# Shaping a nanobody against TonB

How can one small binding surface accommodate greasy side chains, exposed backbone and charges of both signs? That was the problem posed by this site on the energy transducer TonB from Taibaiella, where a helix, a basic loop, a hydrophobic strand and an acidic tail lay together. Every structure and binding outcome here was computed, and none was measured.

Target sequence: MKYLILILLFGVISPGLHAQQAIVANPVASVSEKERPQYPGGDAALKRYLCLNLRYPNKAIDQKIQGEVVVSFLIDEQGHISDIAATKGIGYGCDEEAIRVVKAMPKWQAGRLNGKPVKMTYNLPVVFELQEDGPEK

Starting nanobody: QVKLEESGGGLVQAGGSLRLSCAASGRTNSINNMGWFRQTPGKERELVAAINVKMRNTHYADSVKGRFTISRDNAKSTVYLQMNSLKPEDTAVYYCAANREDKPDYYWGPGTQVTVSS

A model of the two together, with the target as the first chain:
């Protein structure tokens, strides 16, 4: 059974450029252009980072705790991360581990409004799922 | 100390398959993840596939998704790379790598050559 919810990148959104192709004419007070923050290298690089760096706490392994931790954090205009908190947790050390990997991230690409970097909050789901029992190949 | 040894490389025609193995020995209890990198001359090593040793967490490079499968024998500290539908572009030296929780650096195997002829 290969049911893998490796990363639900809740706050990761496709580059906003493609979503803006339907405009024919704008009023003078046009809709603001907003780009979400991105991990350097995009969604694929974020998934790679989590795969390579996420650890399963021994307490969670022992109690077979699985689930999703949601980590909220602020990304400033320079891409620095702050205000890191688990807003949805599963305990057993998983919340602390999810926070640890966010703290260890490189700078992000800042979110933008009308081409200018702006401070934005990002919500990252971090999934803890144990390997199934049985032979592995 | 952790030692990695690859096997299973060789020459294969395009469209064929190979299975790489990597056995870890030594102080393997702190290994957090294992994976496969590949390198062609003049280029940096690139990640091909990775697997977390304790969780259902795998990653594949876009160029190999759907063709390659990484797996692990939990009891033996051995990781496999099943490579199907091989293309000449897959020709490279393939390196097994492991990362420990307590060290920032990867441990590397000596590498195994995979050559895919057209």

Numbering runs sequentially along each chain rather than following an antibody scheme. All substitutions were in the nanobody, and the starting design was the first lead.

## 1. T58F

Thr58, in CDR2, only grazed the target's Cys51. Relative to the current lead, T58F was predicted to weaken the interaction. The mutant had no reliable pose, leaving the cause unclear.

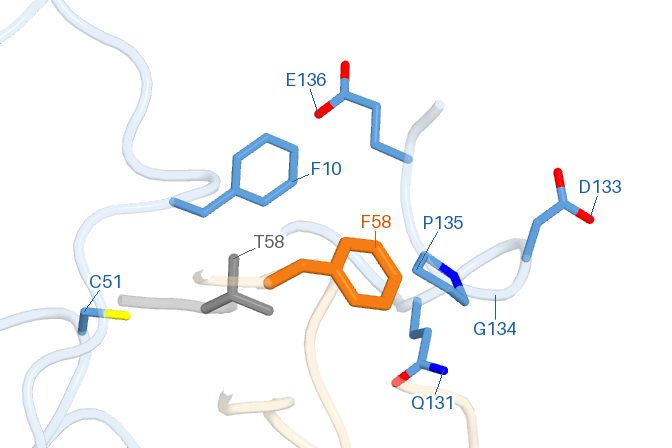
T58F near target Cys51, Gln131 and Glu136, with the old side chain gray, the new one orange and target residues blue. Only one of the repeated predictions is pictured each time, with dashes for its possible hydrogen bonds; the description keeps to bonds found in a majority of the models.

## 2. E101Y

Glu101, in CDR3, lay against the target's Arg55 and hydrogen-bonded to it through its own backbone. In terms of predicted binding, E101Y was a step backward. No trustworthy pose emerged, but removing an acid beside arginine plausibly cost electrostatic attraction.

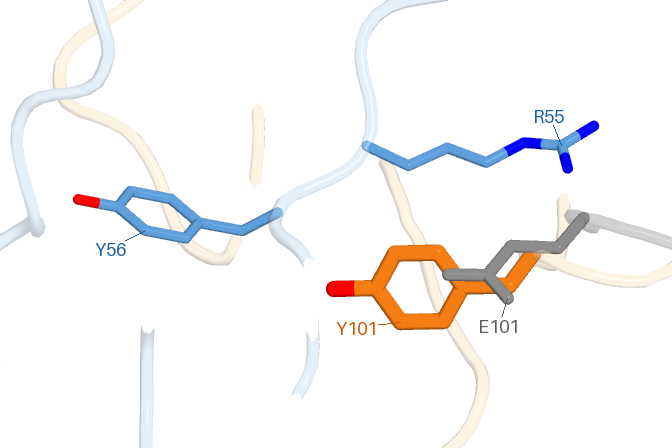
E101Y with target Arg55 and Tyr56.

## 3. I51V

Ile51, in CDR2, brushed the target's Gln131. Following I51V, TonB was expected to be bound about as well as before, and the current lead stayed. Valine lightly touched target Cys51 and Gln131, while the nanobody's Glu101 stopped packing on Arg55. One methyl group apparently mattered little here.

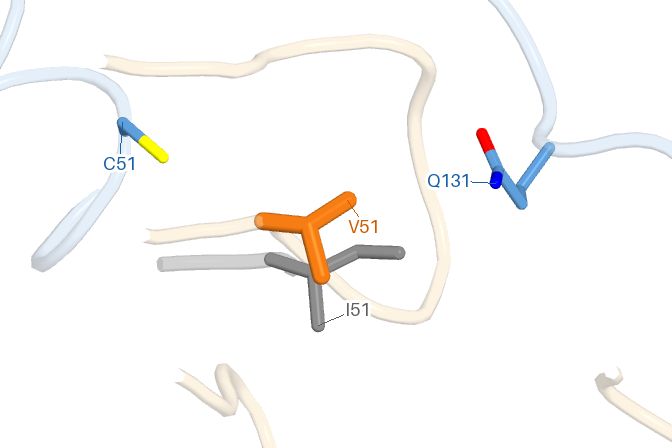
I51V with target Cys51 and Gln131.

## 4. N32R

Asn32, in CDR1, hydrogen-bonded to the backbone of the target's Leu54. Relative to the current lead, N32R weakened the modelled interaction. The pose was uncertain, though a long cation may have been a poor substitute for a compact amide near target Arg55.

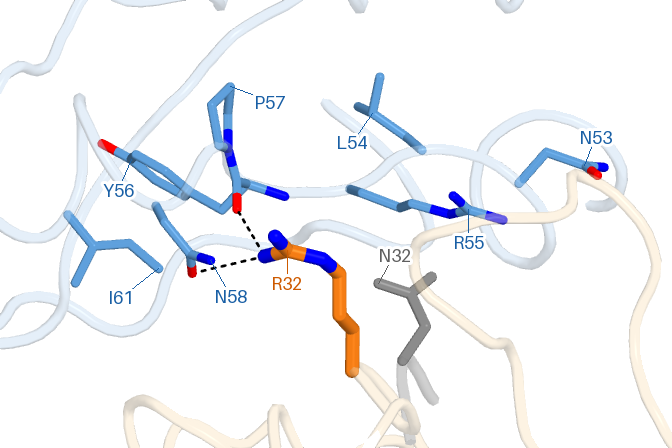
N32R beside the target stretch from Asn53 to Asn58.

## 5. N57Y

Asn57, in CDR2, rested on the target's Cys51. For predicted binding, N57Y was a large improvement, and this mutant became the current lead.

Tyrosine packed against target Leu50, Cys51, Leu54 and Val127 and hydrogen-bonded to the Val127 backbone. The nanobody's Asn74 also gained a bond to the backbone of Gly134. The ring probably filled a hydrophobic patch between helix and strand that asparagine could not cover, while still offering a polar tip.

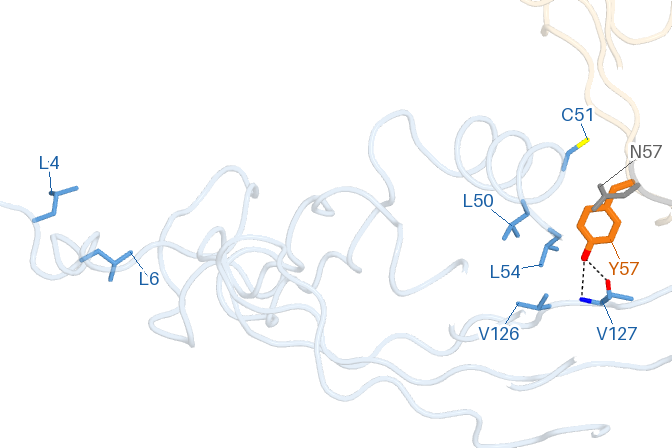
N57Y among target Leu50, Cys51, Leu54 and Val127.

## 6. T58F

Thr58, now next to Tyr57, still barely reached the target's Cys51. Following T58F, TonB was predicted to be bound better, and the substitution was kept.

Phenylalanine lay against target Glu136 and Lys137. The nanobody's Ile51 and Arg56 gained packing on Gln131, and Asn52 on Cys51, while the His59–Cys51 and Asn74–Gly134 contacts disappeared. Only Tyr57 distinguished this mutant from the first, so it may have settled the loop enough for a neighboring ring to help.

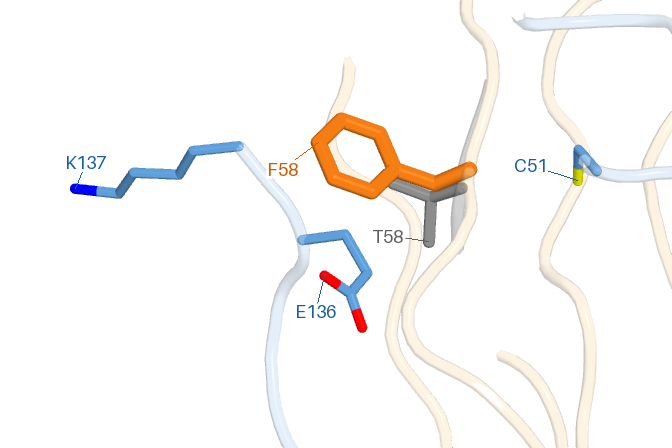
T58F with target Cys51, Glu136 and Lys137.

## 7. V53D

Val53, in CDR2, made glancing contact with the target's Gln131. Relative to the current lead, V53D made the predicted interaction much weaker. No dependable pose was found. A carboxylate may have disturbed nonpolar packing within the loop or repelled the target's acidic tail.

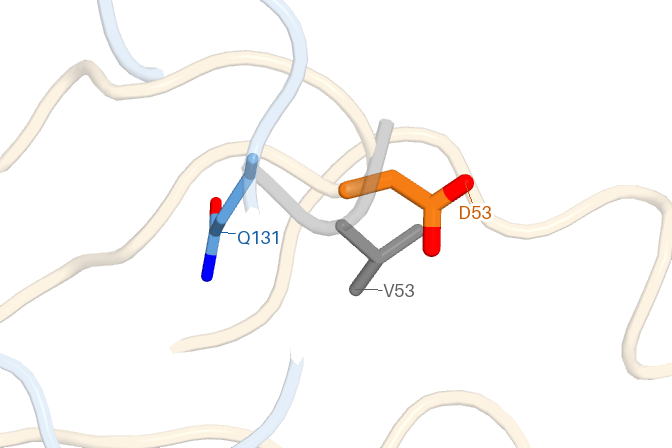
V53D with target Gln131.

## 8. Y106R

Tyr106, in CDR3, scarcely met the target's Leu52. In terms of computed binding, Y106R was an improvement and was carried forward.

Arginine made no lasting target contact. Elsewhere, the nanobody's Met55 gained packing on Arg55 and His59 on Cys51, while Arg56 left Gln131 and Ile70 lost a backbone bond with Glu136. These shifts did not clearly explain the gain.

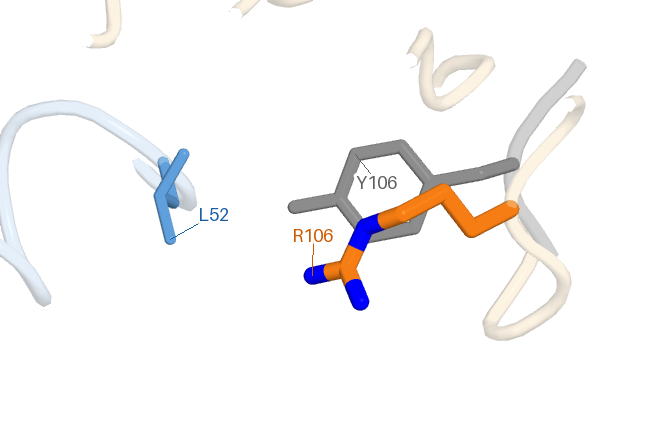
Y106R with target Leu52.

## 9. M55K

Met55, in CDR2, nestled against the target's Leu54, Arg55, Tyr56 and Phe128, and its backbone hydrogen-bonded to Gln131. Following M55K, TonB was expected to be bound far worse. The mutant could not be placed with confidence. Lysine is similarly long and flexible, but probably forced a charge into a largely hydrophobic pocket bordered by arginine.

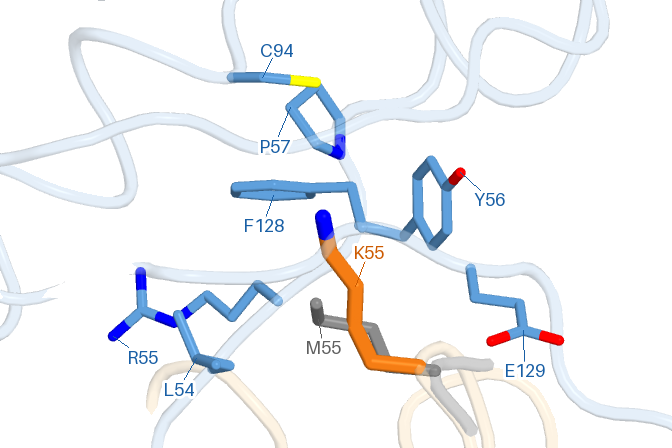
M55K overlaid on the current lead's pose, with target Leu54, Arg55, Tyr56 and Phe128.

## 10. V53I

The nanobody's Val53 still just skimmed the target's Gln131. Relative to the current lead, V53I strengthened the predicted interaction, making this mutant the new lead.

Isoleucine hardly touched Gln131 either, but framework Arg72 now packed on that residue, hydrogen-bonded to its backbone and formed a salt bridge with target Asp133. Taken with the aspartate result, this suggested that nonpolar bulk here helped indirectly, by positioning neighbors.

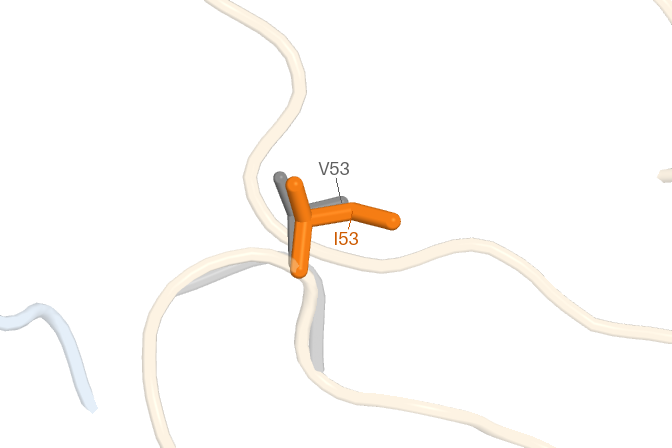
V53I, with no target residue close enough to be drawn.

## 11. N32H

The nanobody's Asn32 retained its hydrogen bond to the backbone of target Leu54. In terms of modelled binding, N32H was a large step backward.

Histidine bonded to the Leu52 backbone instead and leaned on Arg55. Along the target's tail, the nanobody's Phe58 moved from Gln131, where it had come to rest, to Lys137, while Ile51 and Tyr60 gained contacts with Glu136. As with arginine, a larger side chain apparently could not reproduce asparagine's fit.

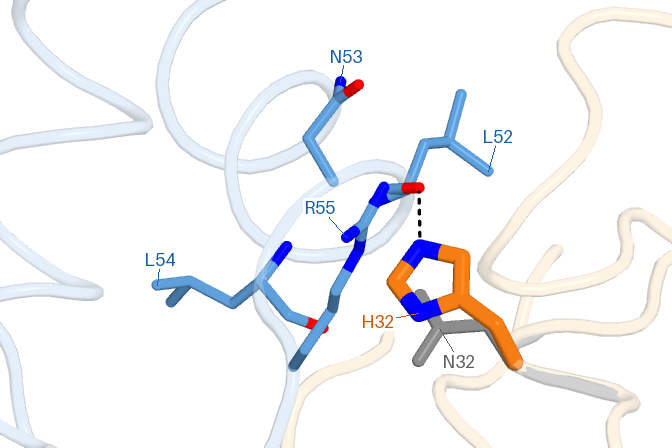
N32H with target Leu52, Asn53, Leu54 and Arg55.

## 12. K54L

Lys54, in CDR2, shared a backbone-to-backbone hydrogen bond with the target's Gln131. Following K54L, TonB was predicted to be bound much less well.

Leucine packed on target Tyr56, but the bond vanished, as did contacts from the nanobody's Ile51, Asn52 and Met55 to Gln131. A hydrophobic side chain drawn toward Tyr56 may have pulled the loop out of alignment.

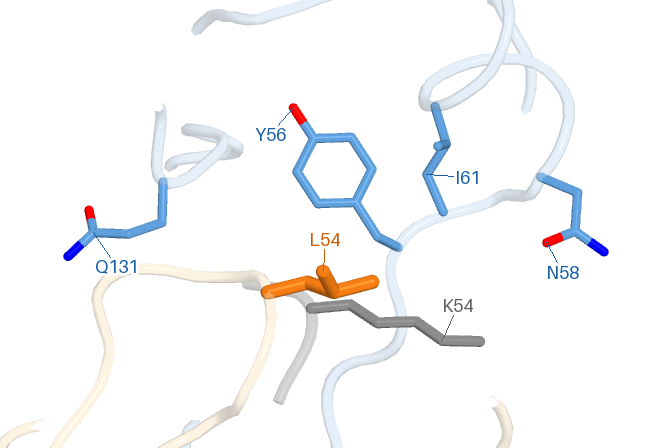
K54L with target Tyr56, Ile61 and Gln131.

## 13. H59Q

His59, in CDR2, lay against the target's Arg48. Relative to the current lead, H59Q weakened the computed interaction. Glutamine kept that contact, so the cause was not evident, though a flat ring may suit arginine better than a flexible amide does.

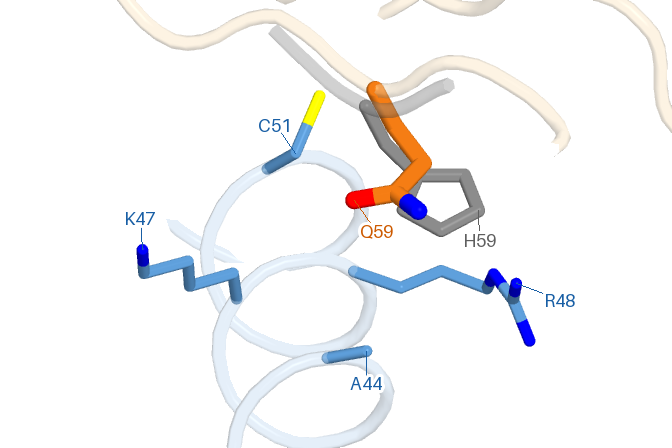
H59Q with target Ala44, Lys47, Arg48 and Cys51.

## 14. K54Y

The nanobody's Lys54 still held target Gln131 through its backbone. For predicted binding, K54Y was a major setback.

Tyrosine preserved that bond and packed on target Tyr56 and Ile61. However, the nanobody's Asn32 traded its Leu54 bond for packing on Arg55, and the Ile51–Gln131 and Asn52–Cys51 contacts were lost. Both replacements for lysine thus seemed to buy local packing at their neighbors' expense, and both removed a charge that may have complemented the acidic tail.

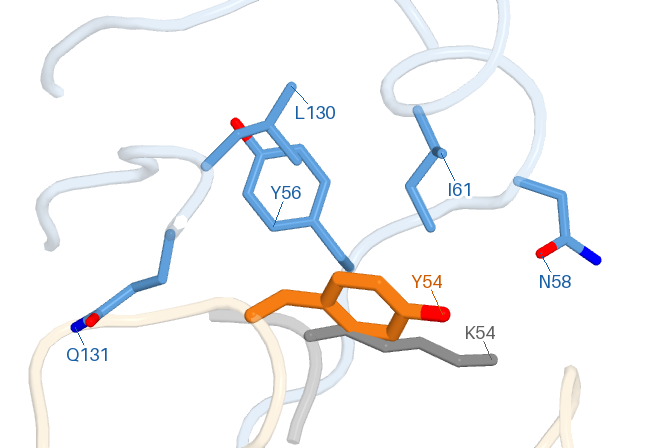
K54Y with target Tyr56, Ile61 and Gln131.

## 15. D102N

Asp102, in CDR3, formed a salt bridge with the target's Arg55. Following D102N, TonB was expected to be bound about equally well, so the current lead stood. Asparagine hydrogen-bonded to Arg55, suggesting that a neutral polar partner sufficed.

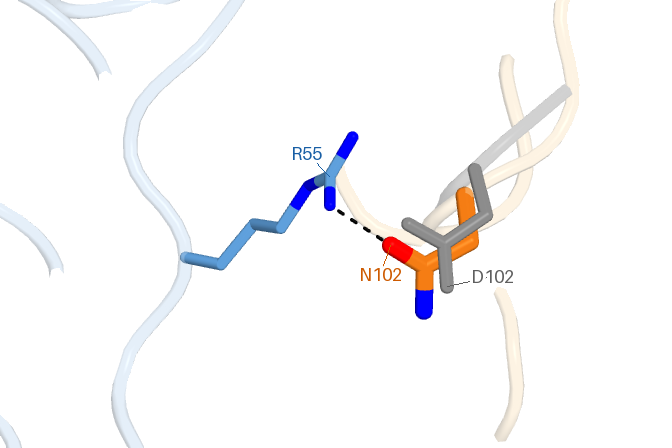
D102N with target Arg55.

## 16. F58W

The nanobody's Phe58 rested on the target's Gln131. Relative to the current lead, F58W made the modelled interaction far weaker.

Tryptophan lay on target Pro135 instead. The nanobody gained Arg56–Gln131 packing and an Asn74–Asp133 hydrogen bond, but lost Asn52–Cys51 packing and the Arg72–Asp133 salt bridge. The larger ring probably displaced the tail.

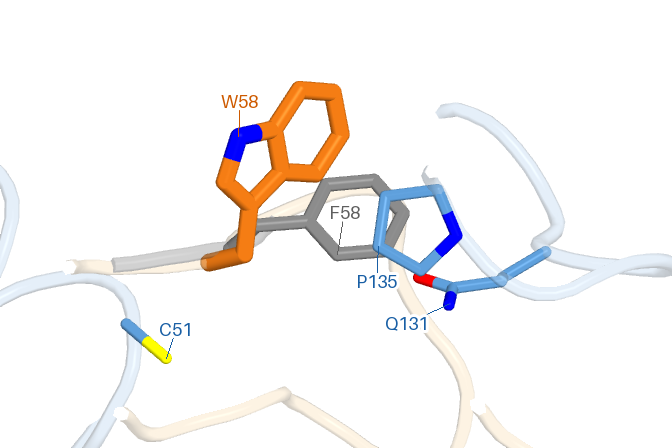
F58W with target Cys51, Gln131 and Pro135.

## 17. N33W

Asn33, in CDR1, packed on the target's Leu52 and hydrogen-bonded to its backbone. In terms of predicted binding, N33W was neither a gain nor a loss, and it was not adopted. Tryptophan kept both interactions, so its extra bulk apparently fitted without finding anything more to grip.

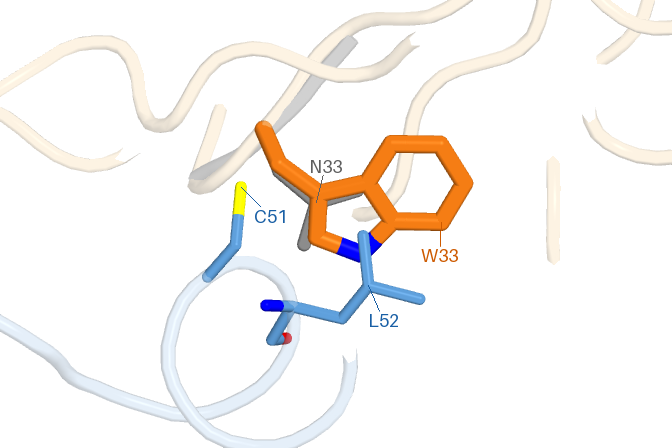
N33W with target Cys51 and Leu52.

## The resulting nanobody

The best design carried V53I+N57Y+T58F+Y106R. It had a confidently modelled interface and was predicted to bind far better than the starting nanobody.

Final sequence: QVKLEESGGGLVQAGGSLRLSCAASGRTNSINNMGWFRQTPGKERELVAAINIKMRYFHYADSVKGRFTISRDNAKSTVYLQMNSLKPEDTAVYYCAANREDKPDRYWGPGTQVTVSS

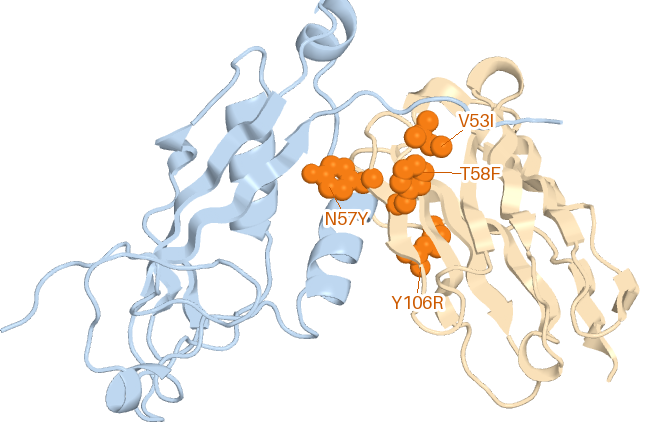
The whole final complex, with TonB pale blue, the nanobody pale orange and the side chains that differ from the start as orange spheres.

## What this target wants

The predictions favored an interface centered on CDR2. Tyr57 covered the target's Leu50, Cys51, Leu54 and Val127 while bonding to backbone, and uncharged Met55 sat against Leu54, Tyr56 and Phe128. Around these, the preferences were nonpolar isoleucine at 53, lysine at 54, histidine at 59 and phenylalanine at 58, the last only once Tyr57 was present.

At the edges, the models favored compact Asn32 against the target's Leu54 backbone, Glu101 and a polar residue at 102 beside Arg55, and framework Arg72 paired with Asp133. Arginine at 106 helped without a steady contact, while positions 33 and 51 tolerated the changes tried.

The predictions argued against an acid at 53, a positive charge at 55, larger residues at 32, tyrosine at 101, tryptophan at 58 and hydrophobic replacements at 54. New packing tended not to pay when it disturbed the existing hold on the target's Leu54 and Gln131.